# Designing a small binder for OsmC

The binder covers a broad surface of the osmotically inducible protein OsmC from Bacteroidota, made up of an exposed β-strand edge, the neighbouring helices and the N-terminal loop. It is an 84-residue miniprotein with two strands and two helices.

Target sequence: MVLDEPATSGGKDLGATPSQTLCAALASCIGITLRMYANRKEWDTGDIAVEVELDRSGTTPVFTIGLSYSKPLSQEMVDRLQVIAGKCPVHKLLHHGNTFRYQ

Starting binder: QKPPLFSLRFESDGDRYKAFARISSKARDLRDLVFALALSLLLLFRLSSGESRLSRESRRRYFRRALRIARRMIAEIDEIIEEN

This is the structural model for those sequences.
């Protein structure tokens, strides 16, 4: 496993910000879920790539998720994988309302 | 050199934050996925600390904890997949 840390667009970024870490958690959860599902179905997806963007510029933050595969897939496979991506635990956690308690 | 089973990349621009995850087709069993996830958790910890002042014993303890977390996540995902 290797982290690839490209040069930042806005300057020197010496580590992941909390918001980048949140995106990574979601991207990782989706990617592993899809890898495990495709392996169970014996679907040859090739490598699975997940891009997660969090846009915090507006009043309500927006997550945008891109999925890609290194092998050609039928549209039915692509549609099913998108459904499964929405079922990963981190996706569910972020979608539902949350309760916060301090101790 | 063999390509990694799991890789993460980051970008940011103002209020936009991105992460890219790639999961290899070679990641075929749960041990590979648990190991990859645990390593990614360790690397995120290293990046956020910005410092390698941790003792060797502390790094081993963090890695063991990351493995436990990764195993629990994989088990939860496996249940979801089994239901679908």
């Amino acid at each position: 496993m290797v982290l690839d840390e490209p040069a930042t667009s806005g300057g020197k970024d010496l580590g992941a910000t909390p918001s980048q870490t949140l995106c990574a958690a979601l991207a990782s959860c989706i990617g592993i879920t899809l890898r495990m599902y495709a392996n169970r179905k014996e679907w040859d997806t090739g490598d699975i790539a997940v891009e997660v963007e969090l846009d915090r510029s507006g009043t309500t933050p927006v997550f945008t998720i891109g999925l890609s595969y290194s092998k050609p897939l039928s549209q039915e496979m692509v549609d099913r994988l998108q459904v499964i991506a929405g079922k990963c635990p981190v996706h569910k956690l972020l979608h539902h309302g949350n309760t916060f308690r301090y101790q | 050199q063999k390509p990694p089973l799991f890789s993460l990349r980051f970008e940011s621009d103002g209020d936009r934050y991105k992460a890219f995850a790639r999961i290899s087709s070679k990641a075929r069993d749960l041990r590979d996925l648990v190991f990859a996830l645990a390593l990614s958790l360790l690397l995120l910890f290293r990046l956020s600390s910005g410092e390698s002042r941790l003792s060797r014993e502390s790094r081993r303890r963090y890695f063991r904890r990351a493995l436990r977390i990764a195993r629990r996540m994989i088990a939860e995902i496996d249940e979801i997949i089994e239901e679908n």

All structures and outcomes here are model predictions, and experiments might show something different. Each mutant is made from the current lead and compared with it; the starting binder is the first lead. Residues belong to the binder unless identified as the target's.

## The strand edge and the helices

Q: What does Phe20→Val/Leu47→Phe do?

A: Predicted binding is about unchanged, so the current lead stays. On the second strand, valine rests against target Glu51 just as phenylalanine does, suggesting that the ring is dispensable. On the first helix, Phe47 gives up leucine's contact with target Leu3 and finds no steady replacement.

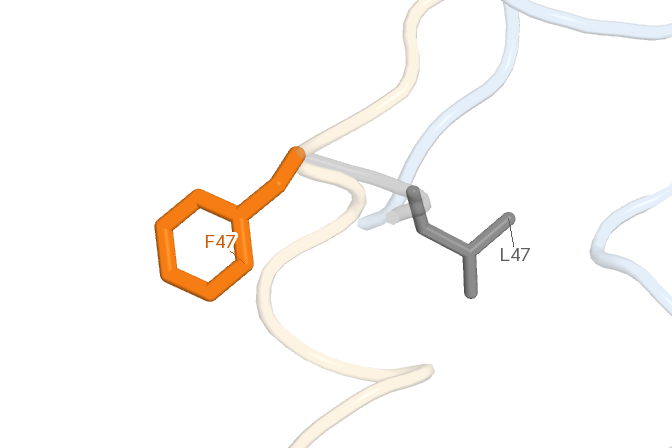
Leu47→Phe with the old binder laid onto the new pose, old side chain gray and new orange; target residues, blue in the close-ups, are too distant to appear. These views use one predicted model apiece and draw its polar contacts as dashes; only those that persist from model to model count as bonds in the text.

Q: How does Leu42→Ser/Leu47→Phe/Ile81→Val fare?

A: It ranks level with the current lead and is not kept. Neither Leu42 nor Ser42 has a steady target contact, and Phe47 again has none. On the second helix, Val81 retains isoleucine's contacts with target Met36, Tyr37 and Arg40, so a smaller branched hydrophobe appears sufficient.

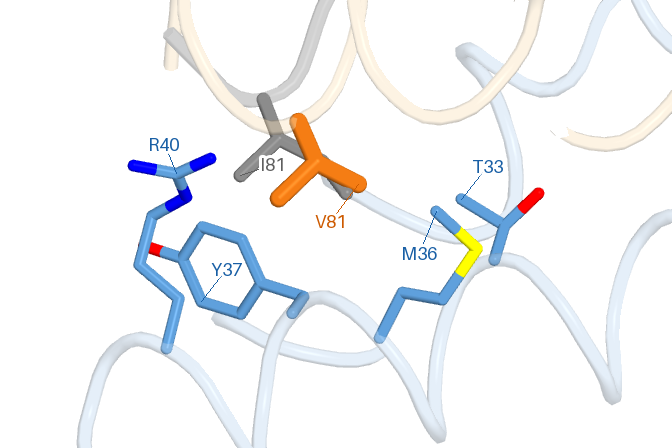
Ile81→Val with target Thr33, Met36, Tyr37 and Arg40.

Q: What follows from Lys18→Arg/Leu47→Phe/Ser48→Ala?

A: The predicted effect is neutral, and the current lead stands. Lys18 forms a salt bridge with target Glu51, while arginine's broader charged group also reaches target Glu53. This time Phe47 makes backbone hydrogen bonds to target Gly15 and Ala16, which Ala48 only grazes. Phe10 loses target Ala16, so some of the new contact may simply replace old contact.

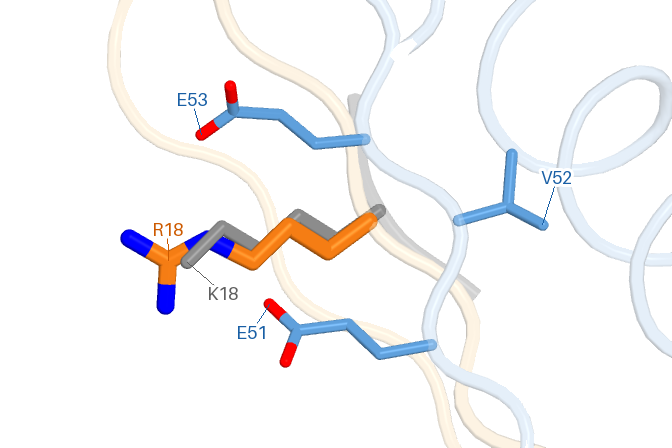
Lys18→Arg beside target Glu51, Val52 and Glu53.

## The binder's two strands

Q: How does the first strand respond to Phe6→Trp/Leu8→Arg/Arg9→Gln?

A: This mutant is expected to be a weaker binder and is dropped. The ring at position 6 moves from target Ser28 to target Ile32. Leu8 lies against target Leu3 and Ala24 and hydrogen-bonds through its backbone to target Asp4, whereas Arg8 merely brushes that aspartate. Gln9 loses arginine's hold on target Asp4 and Pro6. A charge on a nonpolar patch is a plausible cost, though no edit is isolated.

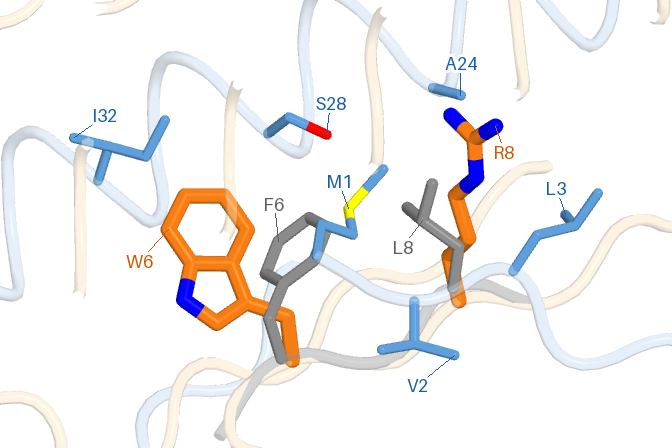
Leu8→Arg and Phe6→Trp with target Met1, Val2, Leu3, Ala24, Ser28 and Ile32.

Q: What about Lys18→Arg/Arg28→Gln?

A: Predicted affinity holds steady, leaving the current lead in place. Arg18 again bridges to target Glu51 and Glu53, but Arg16 loses its own bridge to that Glu53, so the arginines may be competing. In the loop, Gln28 turns a glancing contact with target Asn39 into a backbone hydrogen bond.

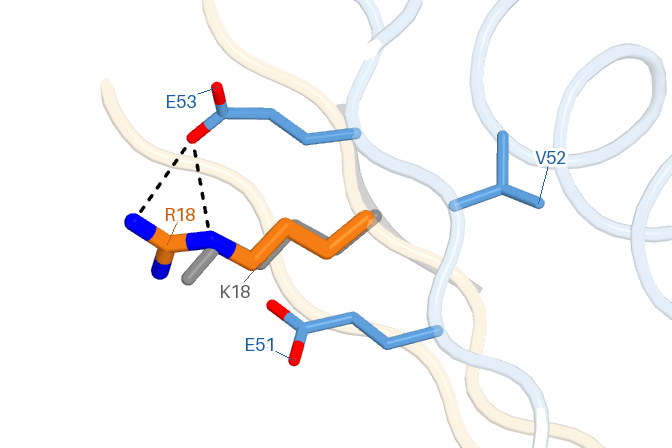
Lys18→Arg with target Glu51, Val52 and Glu53.

Q: What happens with Arg22→Tyr/Ile23→Thr, at the end of the second strand?

A: The pair is predicted to impair binding and is set aside. Tyr22 trades arginine's salt bridge to target Asp47 for contact with target Ala49. Thr23 keeps isoleucine's backbone pairing with target Ile48 and its contacts with target Gly31 and Arg35, adding a hydrogen bond to the glycine's backbone. That bond may not repay the lost charge pair and smaller hydrophobic surface.

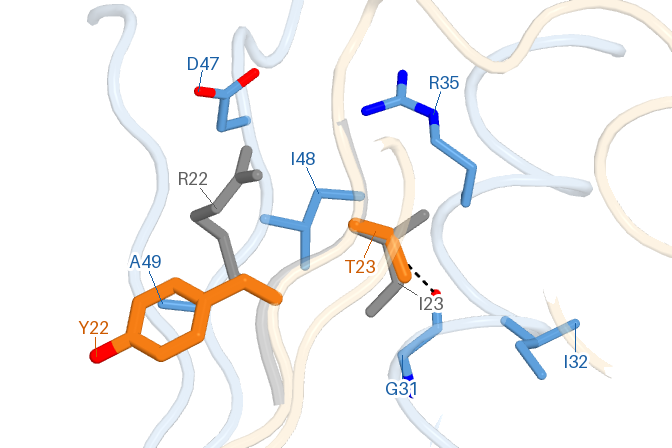
Ile23→Thr and Arg22→Tyr with target Gly31, Ile32, Arg35, Asp47, Ile48 and Ala49.

## Side chains facing the target's helices

Q: Where does Ala36→Glu/Leu43→Met/Glu76→Phe rank?

A: It ranks far lower and is discarded. Phe76 keeps glutamate's contact with target Pro89 and adds target Cys88. Met43 leaves target Leu3, only skimming target Met1, while Leu33 and Ile74 both lose target Met36. Position 36 has no steady target contact before or after, so Glu36 might disturb the binder's own packing. The contacts alone do not explain so large a drop.

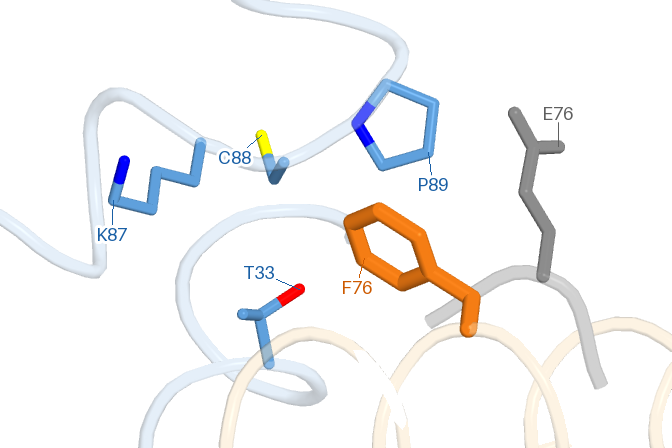
Glu76→Phe with target Thr33, Lys87, Cys88 and Pro89.

Q: What is the effect of Ala19→Tyr/Leu47→Tyr?

A: The predicted effect is negative, so neither edit is kept. Tyr19 preserves alanine's contacts with target Cys23 and Ala24 and its backbone bond to target Val52. Tyr47 leaves target Leu3 to hydrogen-bond with target Glu5. Nearby, Leu8 loses target Ala24 and Phe10 loses target Ala16. A bulky ring between strand and target helix may crowd its neighbours, but either tyrosine could be responsible.

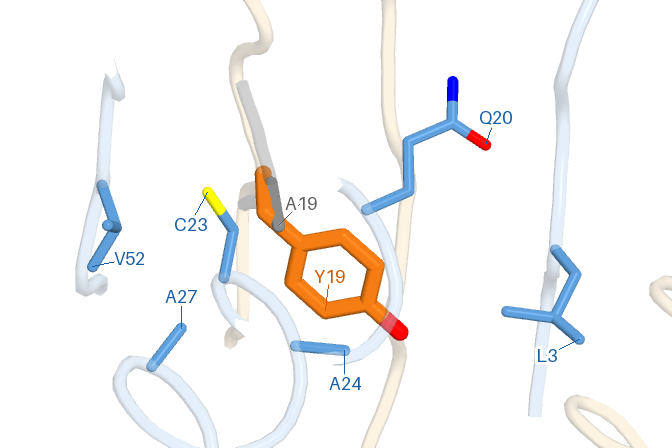
Ala19→Tyr with target Leu3, Gln20, Cys23, Ala24, Ala27 and Val52.

Q: How do the helices take Leu33→Val/Leu37→Ala/Ile77→Lys?

A: Predicted affinity falls, and the current lead remains. Val33 loses leucine's contacts with target Arg35 and Met36, and both it and Ala37 only graze the target. Ile77 covers target Thr33, Met36 and Pro89; lysine hydrogen-bonds to the threonine and touches target Ile32 and Met36, but misses the proline. Shorter side chains and an added charge probably suit this largely nonpolar patch less well.

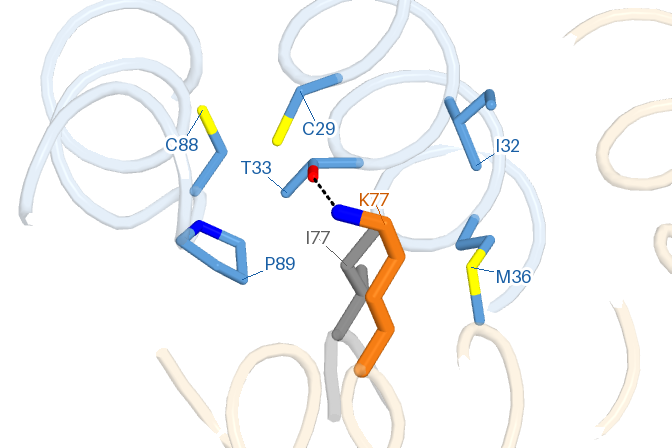
Ile77→Lys with target Cys29, Ile32, Thr33, Met36, Cys88 and Pro89.

Q: What comes of Phe6→Met/Lys18→Val?

A: No real change in binding is predicted, and the edits are not adopted. Flexible Met6 keeps the contact with target Ser28 and adds target Ile32. Val18 lies against target Glu51 and Glu53 without lysine's salt bridge. Since lysine, arginine and valine all appear in similarly ranked designs, charge at position 18 seems optional.

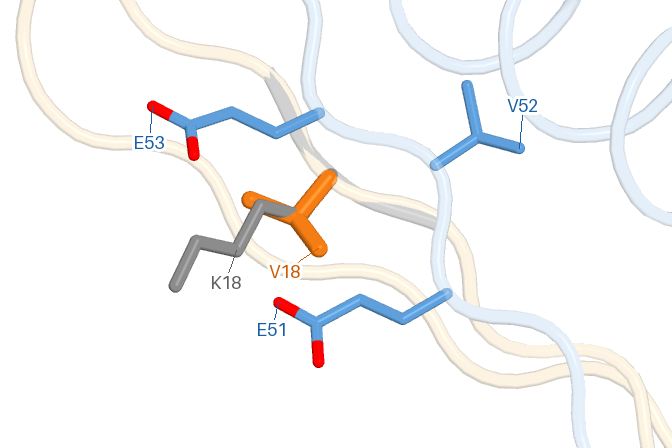
Lys18→Val beside target Glu51, Val52 and Glu53.

## The margins of the interface

Q: How does Asp13→Phe/Ile23→Phe/Ser24→Gln compare?

A: It ranks lower and goes no further. Position 13 makes no steady target contact with either side chain, and Gln24 firms up serine's faint contact with target Asp47. Phe23 keeps the backbone pairing but swaps target Arg35 for target Ser28 and Ile32. Both mutants that replace Ile23 rank lower, hinting that its shape fits best, although each carries other edits.

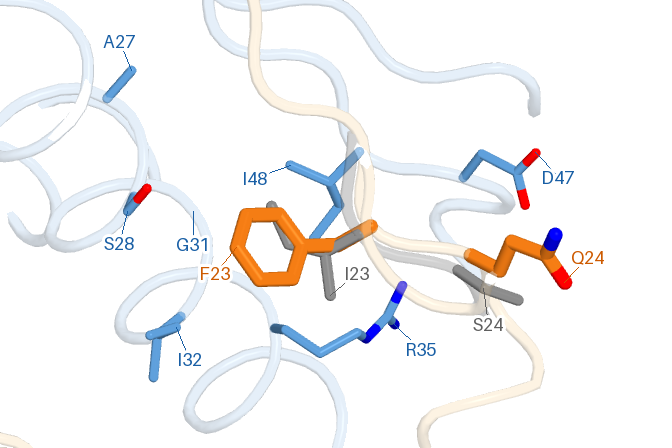
Ile23→Phe and Ser24→Gln with target Ala27, Ser28, Gly31, Ile32, Arg35, Asp47 and Ile48.

Q: What does Arg9→Leu/Ile81→Pro do?

A: A weaker binder is expected, so the current lead is retained. Leu9 loses target Asp4 and only skirts target Pro6 and Thr8. Pro81 gives up target Met36 and Tyr37 and scarcely reaches target Arg40. Proline lacks the backbone NH that a helix needs, so it may distort the helix end where valine is tolerated.

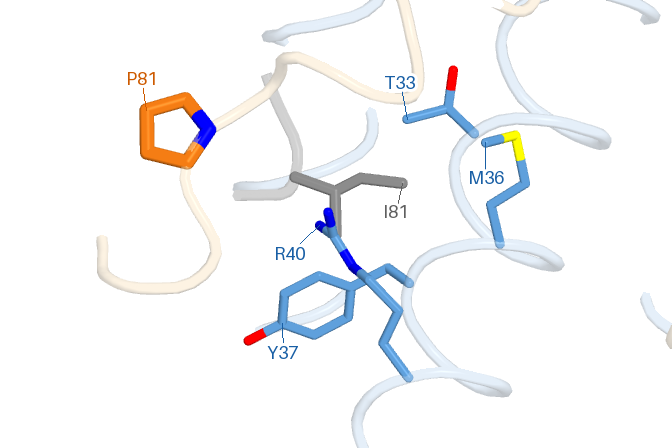
Ile81→Pro with target Thr33, Met36, Tyr37 and Arg40.

Q: And Phe6→Met/Leu30→Arg?

A: The ranking hardly moves, and the current lead stays. Met6 again adds target Ile32 to the contact with target Ser28. Arg30, on the first helix, loses leucine's contact with target Met36. That loss may be affordable because several other binder side chains touch the same methionine.

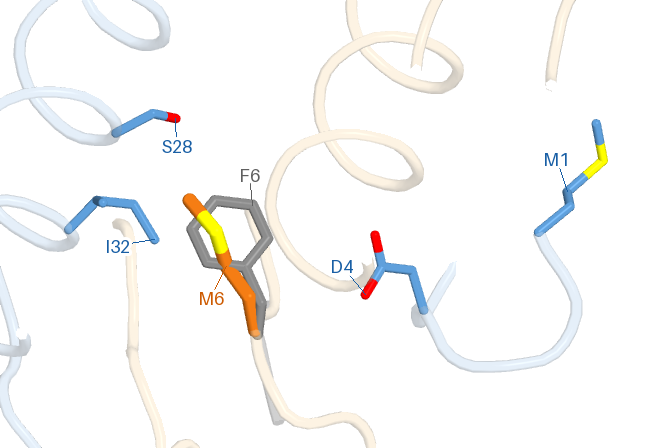
Phe6→Met with target Met1, Asp4, Ser28 and Ile32.

Q: What results from Tyr17→Lys/Glu76→Met?

A: The edits are predicted to impair binding and are left behind. Tyr17 lies against target Ser19, Gln20 and Arg56 while pairing with the backbone of target Leu54. In the mutant the pose shifts, and Lys17 takes over Asp15's backbone bond to target Arg56. Met76, like glutamate, touches target Pro89. The tyrosine may therefore help hold the strands in register.

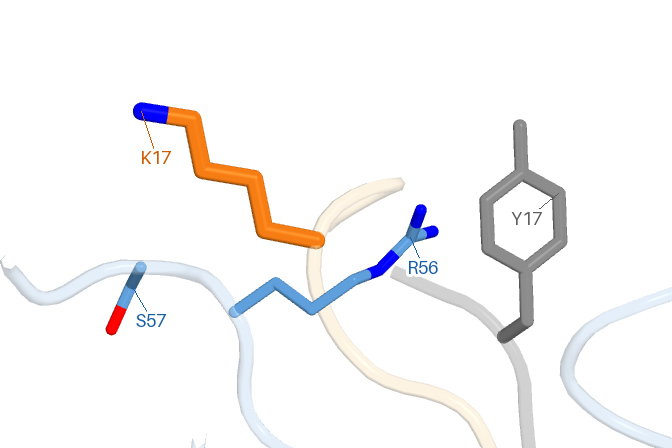
Tyr17→Lys with target Arg56 and Ser57, the old binder laid onto the new pose.

## The connecting loop, first helix and first strand

Q: How does Ser25→Glu/Leu33→Tyr/Leu47→Phe fare?

A: Predicted affinity rises, and this mutant becomes the current lead. Glu25 keeps serine's backbone bond to target Asp47 and adds a salt bridge to target Lys71, despite the like charges of target Asp44 and Asp47 nearby. Tyr33 retains leucine's contacts with target Arg35 and Met36 and gains a hydrogen bond to target Asn39.

Phe47 moves from target Leu3 to target Pro6, Gly15 and Ala16, bonding to the alanine's backbone. Because Phe47 also appears in mutants with unchanged rank, the gain probably involves Glu25, Tyr33 or the combination.

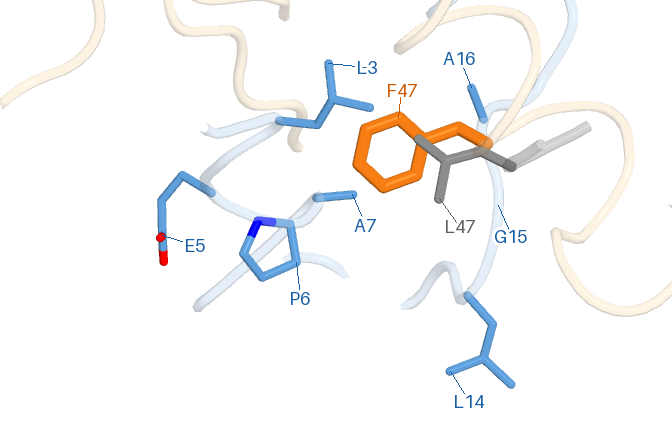
Leu47→Phe with target Leu3, Glu5, Pro6, Ala7, Leu14, Gly15 and Ala16.

Q: What does Phe6→Met/Phe10→Val do to this lead?

A: The predicted effect is positive, and both edits are carried forward. Met6 touches target Ser28, as phenylalanine does. Val10 keeps target Gln20 but relinquishes target Ala16 and Ala24, while Ser12 gains a hydrogen bond to that glutamine. The smaller side chain may let the strand settle closer. Earlier Met6 mutants are neutral, which points toward Val10, but they have a different background and do not isolate it.

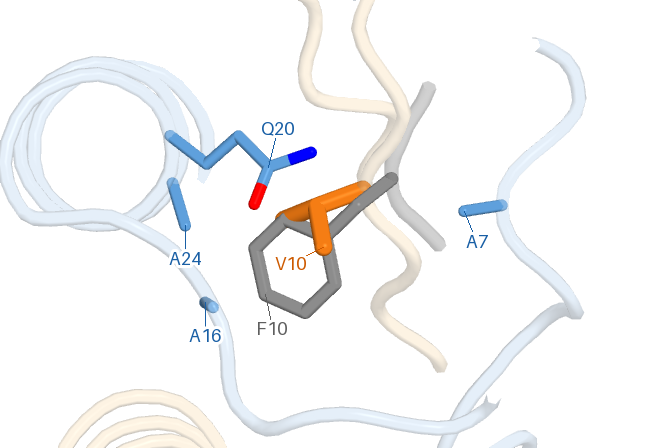
Phe10→Val with target Ala7, Ala16, Gln20 and Ala24.

## What the OsmC surface asks of a binder

The best design overall carries Phe6→Met/Phe10→Val/Ser25→Glu/Leu33→Tyr/Leu47→Phe. It ranks higher than the start, and its interface is predicted with confidence.

Final binder: QKPPLMSLRVESDGDRYKAFARISEKARDLRDYVFALALSLLLLFRFSSGESRLSRESRRRYFRRALRIARRMIAEIDEIIEEN

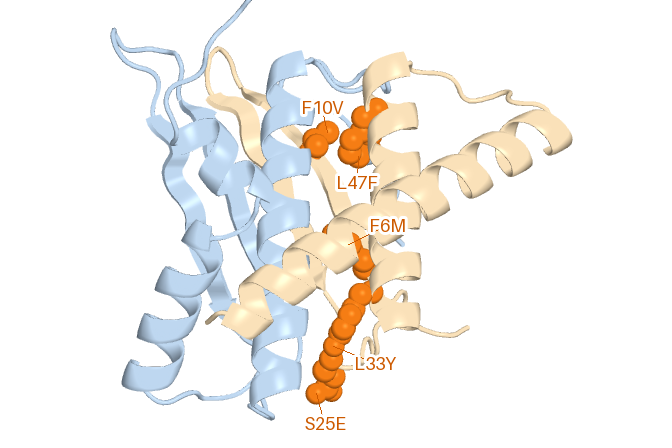
The final complex, with the target pale blue, the binder pale orange and side chains that differ from the start as orange spheres.

The predictions favor a strand that extends the target's sheet, with Tyr17, Ala19, Ala21 and Ile23 pairing with target Leu54, Val52, Val50 and Ile48. The preferred side chains appear to be aromatic at 17, small at 19 and 21, and branched and nonpolar at 23. Arg16 and Arg22 complement the target's acidic edge, while positions 18 and 20 tolerate variety.

They also favor hydrophobic cover around target Met36 and Pro89, supplied by Ile77 and by isoleucine or valine at 81, and around target Leu3 and Ala24, supplied by Leu8, Leu43 and Phe47. Tyr33 with Glu25 adds polar links at the rim, and Met6 with Val10 suits the first strand.

Since all edits come in groups, the cautions are tentative. The predictions argue against positive charge at 8, 17 or 77, bulk at 19, replacing Arg9 or Ile23, shortening 33 and placing proline at 81. They argue most strongly against combining Glu36, Met43 and Phe76.